# Mutating a minibinder against arsenate reductase

The site considered here, on an arsenate reductase from Gammaproteobacteria, poses a mixed chemical problem. Its loops and helices set lysines and arginines among prolines and polar groups, so a binder must cover nonpolar surface while compensating for the water it displaces from charges. Every structure and binding effect described below is computed, and none is measured.

Target sequence: MALTVYGIKNCDSMKKTFQWLEAKGVAYQFVDFKKEPPSADAIDAWLGGVGDALVNTRGPSYRQLPDAVKAQFTGEIRIQAIIDKPTLIKRPLMVNGSTMTVGFNPDQWTTIPDLLEA

Starting 88-residue minibinder: GEEEYFEEVFEDFRRRFRRRVRDGGEDPTEVLYDIYDEYYGGPFVDAFFLEAELIIWENSDDDEDFDEMMDQIEEAYERLRRELRRRQ

This is the structural model for those sequences.
Amino acid sequence: MALTVYGIKNCDSMKKTFQWLEAKGVAYQFVDFKKEPPSADAIDAWLGGVGDALVNTRGPSYRQLPDAVKAQFTGEIRIQAIIDKPTLIKRPLMVNGSTMTVGFNPDQWTTIPDLLEA
Amino acid sequence: GEEEYFEEVFEDFRRRFRRRVRDGGEDPTEVLYDIYDEYYGGPFVDAFFLEAELIIWENSDDDEDFDEMMDQIEEAYERLRRELRRRQ
Repeated sequence: MALTVYGIKNCDSMKKTFQWLEAKGVAYQFVDFKKEPPSADAIDAWLGGVGDALVNTRGPSYRQLPDAVKAQFTGEIRIQAIIDKPTLIKRPLMVNGSTMTVGFNPDQWTTIPDLLEA
Repeated sequence: GEEEYFEEVFEDFRRRFRRRVRDGGEDPTEVLYDIYDEYYGGPFVDAFFLEAELIIWENSDDDEDFDEMMDQIEEAYERLRRELRRRQ
């Protein structure tokens, strides 16, 4: 198994992520959301792994969703919203097998079993 | 009115975005969210911030240029402003 890092290539948190992983000698693969948009199955798996934490609720993409959608933001409606609005996905998303975390937090990464293993 | 408010929001956004991002080196998404937190008002302001979020997302490639990103954001504003005027 190998660590996969999802996000967009040139934002500050992703640059810091790449720099940190490379400085630690951690092997990883990068998947760019813009070039390889996630499938519904991938999004479902990520929601299973990190739950609501996957969703960026601070920006306009979430906050301007209809109230009825936000009131029950789960299941197929949530998956479709994320497909339609990729800005809803927090980054970086770190996946190694069934182990997942989202957001730039190197201190957390070192404490999660199996996340950084090759 | 609504047009004058929308213009005030955009002018404030442009000034602060340039200062914090271009001059200050801050993350454009974080700056957008900080400004957006201060403004809620009507469909045109909402549409502008939604489009700006997507423009910032799309301009996150290696060859990102602040001026090109800002030009796209300004073009979105001008289109929405013309649409607002048409409805009056």

Each round mutates the current lead, the best design so far, and is judged against it.

## Y33→S and W57→T

The Y33→S, W57→T variant is predicted to bind the target far worse. In the lead, Y33 on helix 2 hydrogen-bonds to target N56 and covers R58, G59 and P60, while W57 on helix 3 lies against target I8, F33, K34, P86 and T87. The variant cannot be placed reliably, plausibly because small hydroxyl side chains cannot replace two broad aromatic surfaces.

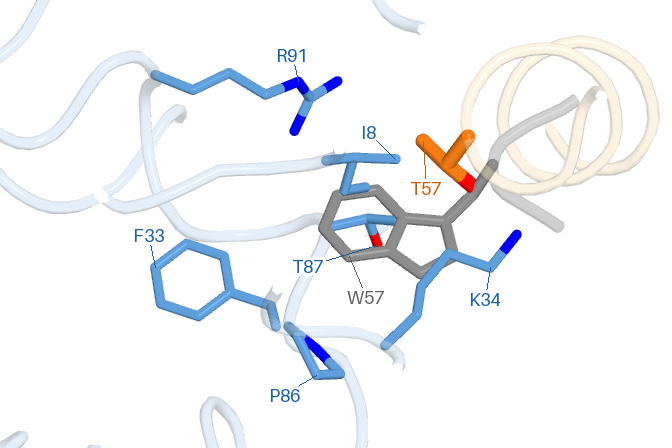
W57→T, with the old side chain gray, the new one orange, and target residues including I8, F33, K34 and P86 blue. In every panel, a dashed line is a polar contact in that particular model; a bond that most other predictions lack is treated as absent in the text.

## Y36→F and L50→S

The predicted consequence of Y36→F with L50→S is greatly weakened binding. Binder F36 still touches target P60 and R63 but lacks the hydroxyl that bonded to Q64. Binder S50 gains hydrogen bonds to target Q64 and K85, yet these apparently cannot offset the losses, which include binder D37's salt bridge to target R63.

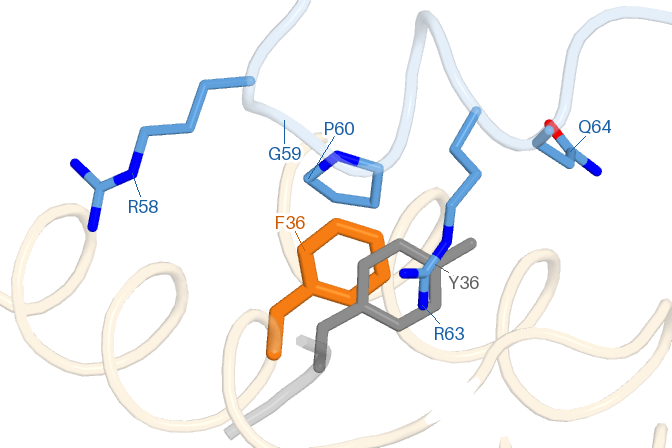
Y36→F beside target P60, R63 and Q64.

## D37→P and E58→D

Introduced together, D37→P and E58→D are a large setback for modelled binding. Binder D37 gives up salt bridges to target R58 and R63, and binder position 58 loses a backbone hydrogen bond to target K34. Proline may also distort helix 2, since the binder's nearby Y33 and Y36 both lose their hydrogen bonds to the target.

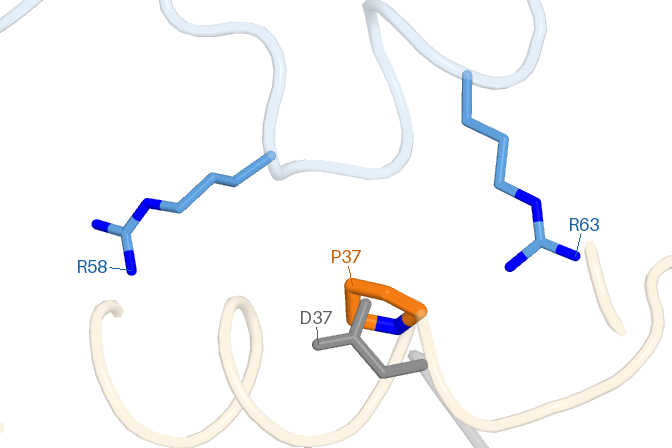
D37→P beside target R58 and R63.

## G1→D, T29→Q, Y40→K and F66→Y

The complex with the G1→D, T29→Q, Y40→K, F66→Y variant is predicted to hold far less tightly than the lead's. Binder T29 only grazes target R91, and the other three positions make no steady target contact. These contacts do not explain why the variant has no dependable binding arrangement.

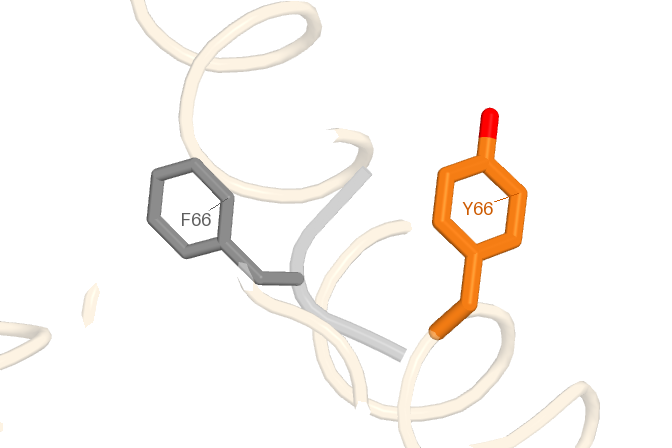
F66→Y, overlaid on the lead's pose, with no target residue near enough to draw.

## Y33→A and Y40→F

With Y33→A and Y40→F, the binder's predicted grip loosens. Binder A33 still touches target R58, but the hydrogen bond to N56 and the cover over G59 and P60 are gone, while binder F40 makes no steady contact. The missing ring is the likelier cause, despite a new hydrogen bond from binder T29 to target R91.

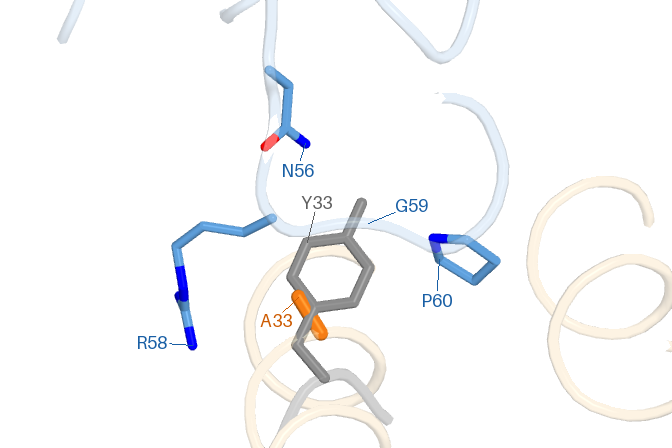
Y33→A beside target N56, R58, G59 and P60.

## D46→E and F49→R

The D46→E, F49→R variant is expected to bind far worse. In the lead, D46 makes a backbone hydrogen bond with target Q64, and F49 brushes target P60. No credible complex emerges after mutation, perhaps because arginine brings positive charge toward an already basic surface.

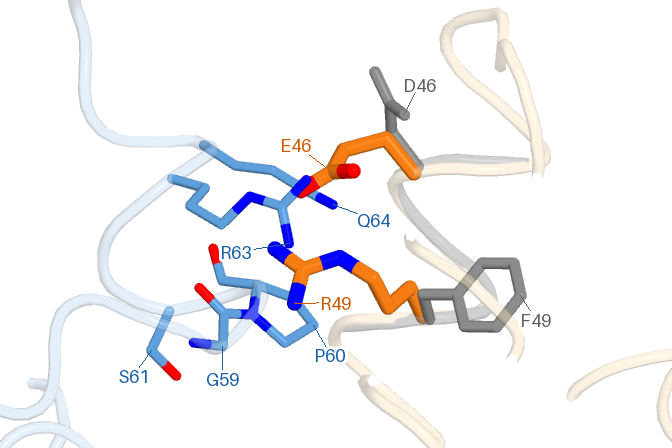
D46→E and F49→R, overlaid on the lead's pose, near target P60, R63 and Q64.

## E30→D, D46→A, L50→M and D62→G

The computed consequence of E30→D, D46→A, L50→M and D62→G is much weaker binding. Shortening binder E30 may strain its salt bridge to target R58, while the other mutations alter residues facing target Q64, P60 and N10. The variant's placement is uncertain, and no single mutation can be blamed.

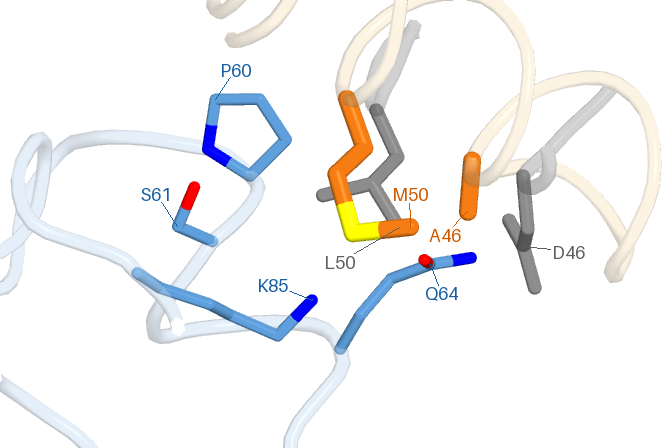
L50→M and D46→A beside target P60, S61, Q64 and K85.

## Y40→F, F49→R, L50→K and D62→H

In this binder, Y40→F, F49→R, L50→K and D62→H are a major setback for predicted binding. The lead's L50 rests on target P60 and S61, with binder F49 alongside. Making both cationic plausibly spoils this nonpolar contact, although the variant yields no trustworthy geometry in which to check.

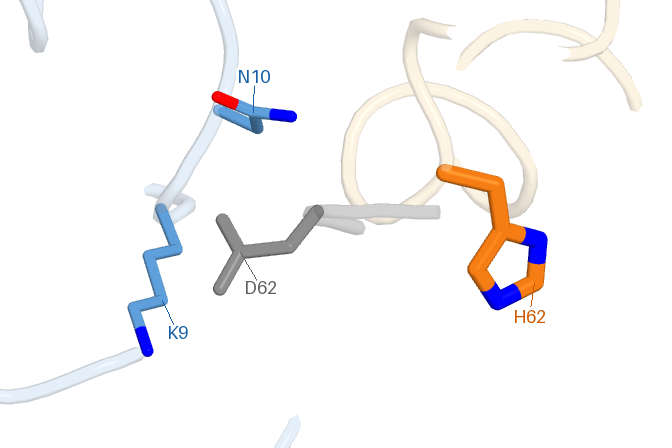
D62→H, overlaid on the lead's pose, near target K9 and N10.

## D27→P and Y36→E

The complex with the D27→P, Y36→E variant is modelled as far less tight than the lead's. Replacing binder D27 removes a like charge near target D12, but replacing binder Y36 removes a ring that covers target P60 and R63 and bonds to Q64. That loss, or a stiffened loop, may explain why no reliable complex appears.

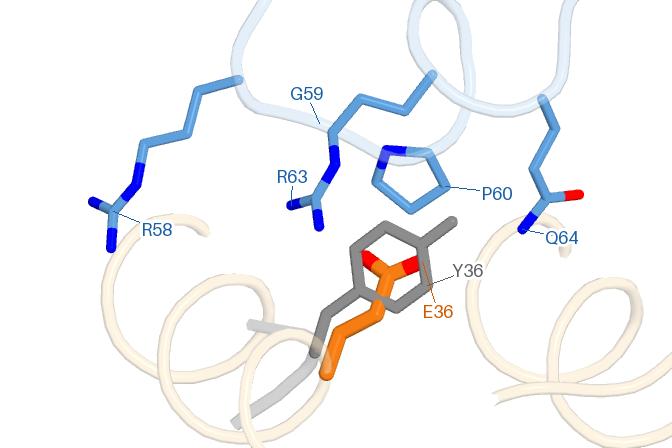
Y36→E, overlaid on the lead's pose, near target P60, R63 and Q64.

## L54→M and W57→Y

With L54→M and W57→Y, the predicted grip tightens greatly. Binder Y57 keeps tryptophan's contacts with target I8, K34, P86 and T87, giving up F33. Binder M54 lightly touches target P86 and T87, where leucine had no steady contact, and binder L50 now reaches target K85. A smaller ring and a flexible neighbor may seat helix 3 better. Both mutations pass into the new lead.

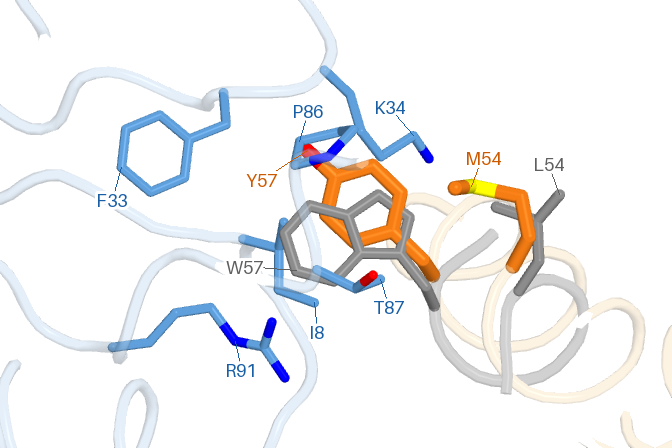
W57→Y and L54→M among target I8, F33, K34, P86 and T87.

## Y5→H and E58→M

The Y5→H, E58→M variant is predicted to bind better. Binder position 5, on helix 1, has no steady target contact before or after. Binder M58 trades a backbone hydrogen bond for packing against target K34, whose long hydrocarbon stem plausibly suits methionine. Binder M54 also settles onto target P86, and binder S60 hydrogen-bonds to target K34. Both mutations are kept.

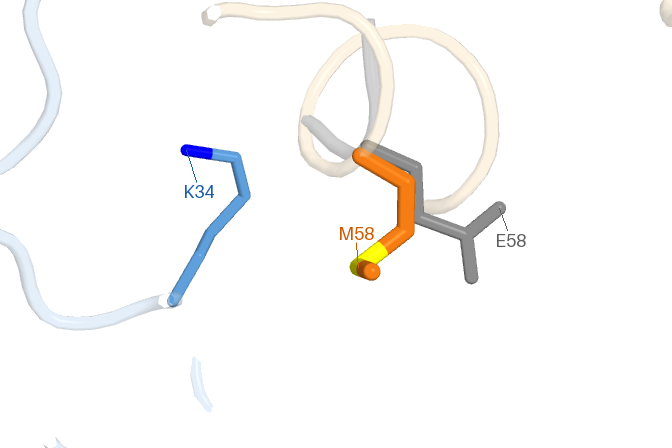
E58→M beside target K34.

## T29→M and S60→A

The modelled consequence of T29→M with S60→A is weakened binding. Binder M29 merely skims target R91, as threonine did. Binder A60 stays against target I8 but exchanges serine's hydrogen bond to K34 for one between backbones at N10. Either the lost hydroxyl or a poorly engaged methionine could be responsible.

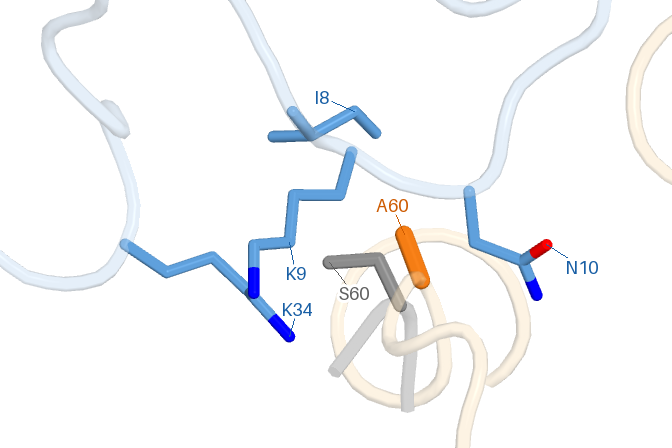
S60→A beside target I8, K9, N10 and K34.

## L50→Y and D63→N

Introduced into the current lead, L50→Y and D63→N are a large setback for predicted binding. Binder Y50 retains leucine's contacts with target P60, S61 and K85 and adds Q64, while binder position 63 stays disengaged. The contacts alone do not explain the decline, though a bulky, rigid ring may fit poorly here.

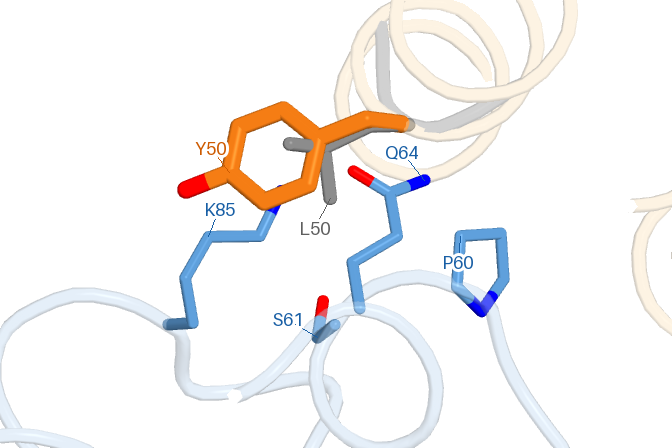
L50→Y among target P60, S61, Q64 and K85.

## Y57→D and S60→D

The complex with the Y57→D, S60→D variant is expected to hold far less tightly than the lead's. Both original residues touch target I8 and K34, and the variant cannot be positioned with confidence. Despite the nearby lysine, carboxylates are probably too costly to strip of water against an isoleucine.

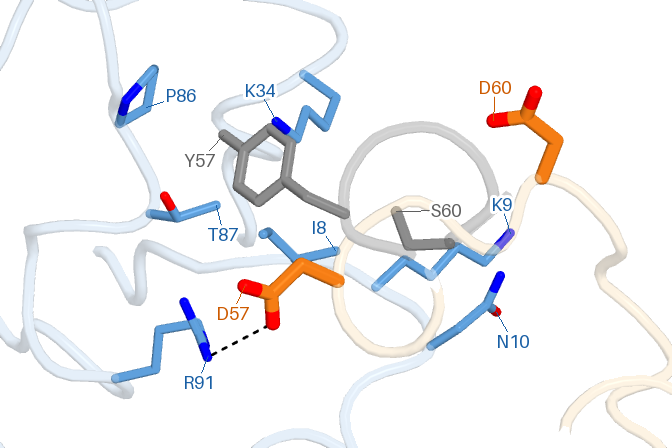
Y57→D and S60→D near target I8, K34, P86 and T87.

## F6→L, S60→A, E64→F and R81→L

With F6→L, S60→A, E64→F and R81→L, the computed grip tightens. Binder A60 keeps its contact with target I8 and now bonds to K34 through the backbone. Binder F64 grazes target N10, while binder L6 and L81 make no steady contact. Binder D62 gains contact with target K9, although binder D61 loses its salt bridge to target K34 and binder Y40 leaves target R63. Since S60→A also appears in an unfavorable pair, it cannot be credited alone. All four mutations are carried forward.

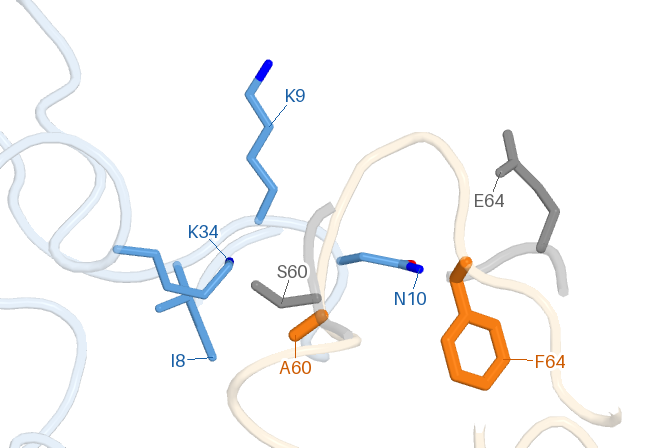
S60→A and E64→F near target I8, K9, N10 and K34.

## D27→Q, Y33→K, D37→M and A60→T

The D27→Q, Y33→K, D37→M, A60→T variant is predicted to bind far worse. In the lead, D27 hydrogen-bonds to the backbone of target D12, and A60 sits against target I8. The other two mutations put a lysine beside target R58 and remove the acid that bridges target R58 and R63. Repulsion may contribute to the absence of any convincing complex.

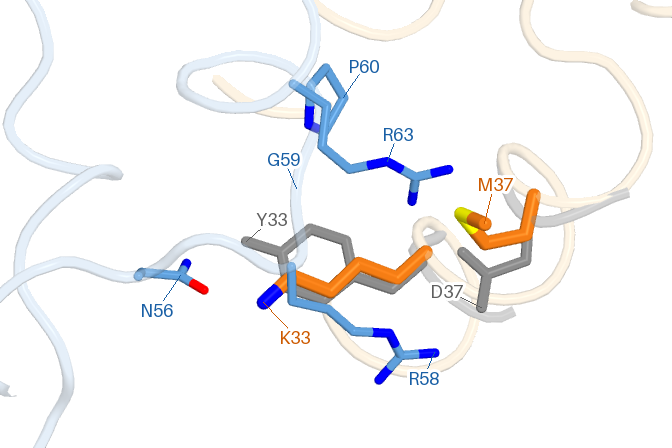
Y33→K and D37→M, overlaid on the lead's pose, near target N56, R58 and R63.

## The resulting design

The best design carries Y5→H, F6→L, L54→M, W57→Y, E58→M, S60→A, E64→F and R81→L. It is predicted to bind far better than the start, through a confidently modelled interface.

Final sequence: GEEEHLEEVFEDFRRRFRRRVRDGGEDPTEVLYDIYDEYYGGPFVDAFFLEAEMIIYMNADDDFDFDEMMDQIEEAYERLLRELRRRQ

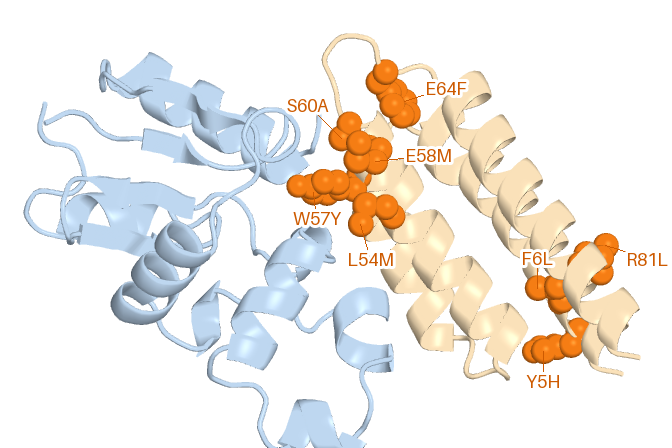
The final complex, with the target pale blue, the binder pale orange and the mutated side chains as orange spheres.

On binder helix 2, the predictions favor acids at 30, 34 and 37 facing the target's R58 and R63, and tyrosines at 33 and 36 that cover target G59 and P60 while bonding to N56 and Q64. On helix 3, they favor D46 beside target Q64, leucine at 50 against target P60, and E53 bonding to target S61. Further along, they favor tyrosine at 57 with methionines at 54 and 58, over target I8, K34 and P86, and a small residue at 60.

The predictions disfavor shrinking the interface aromatics to small side chains, placing proline in helix 2, adding positive charge at binder positions 33, 49 or 50, and pressing acids against target I8. Because every round changes several residues, these preferences remain inferences from combined mutations and modelled contacts.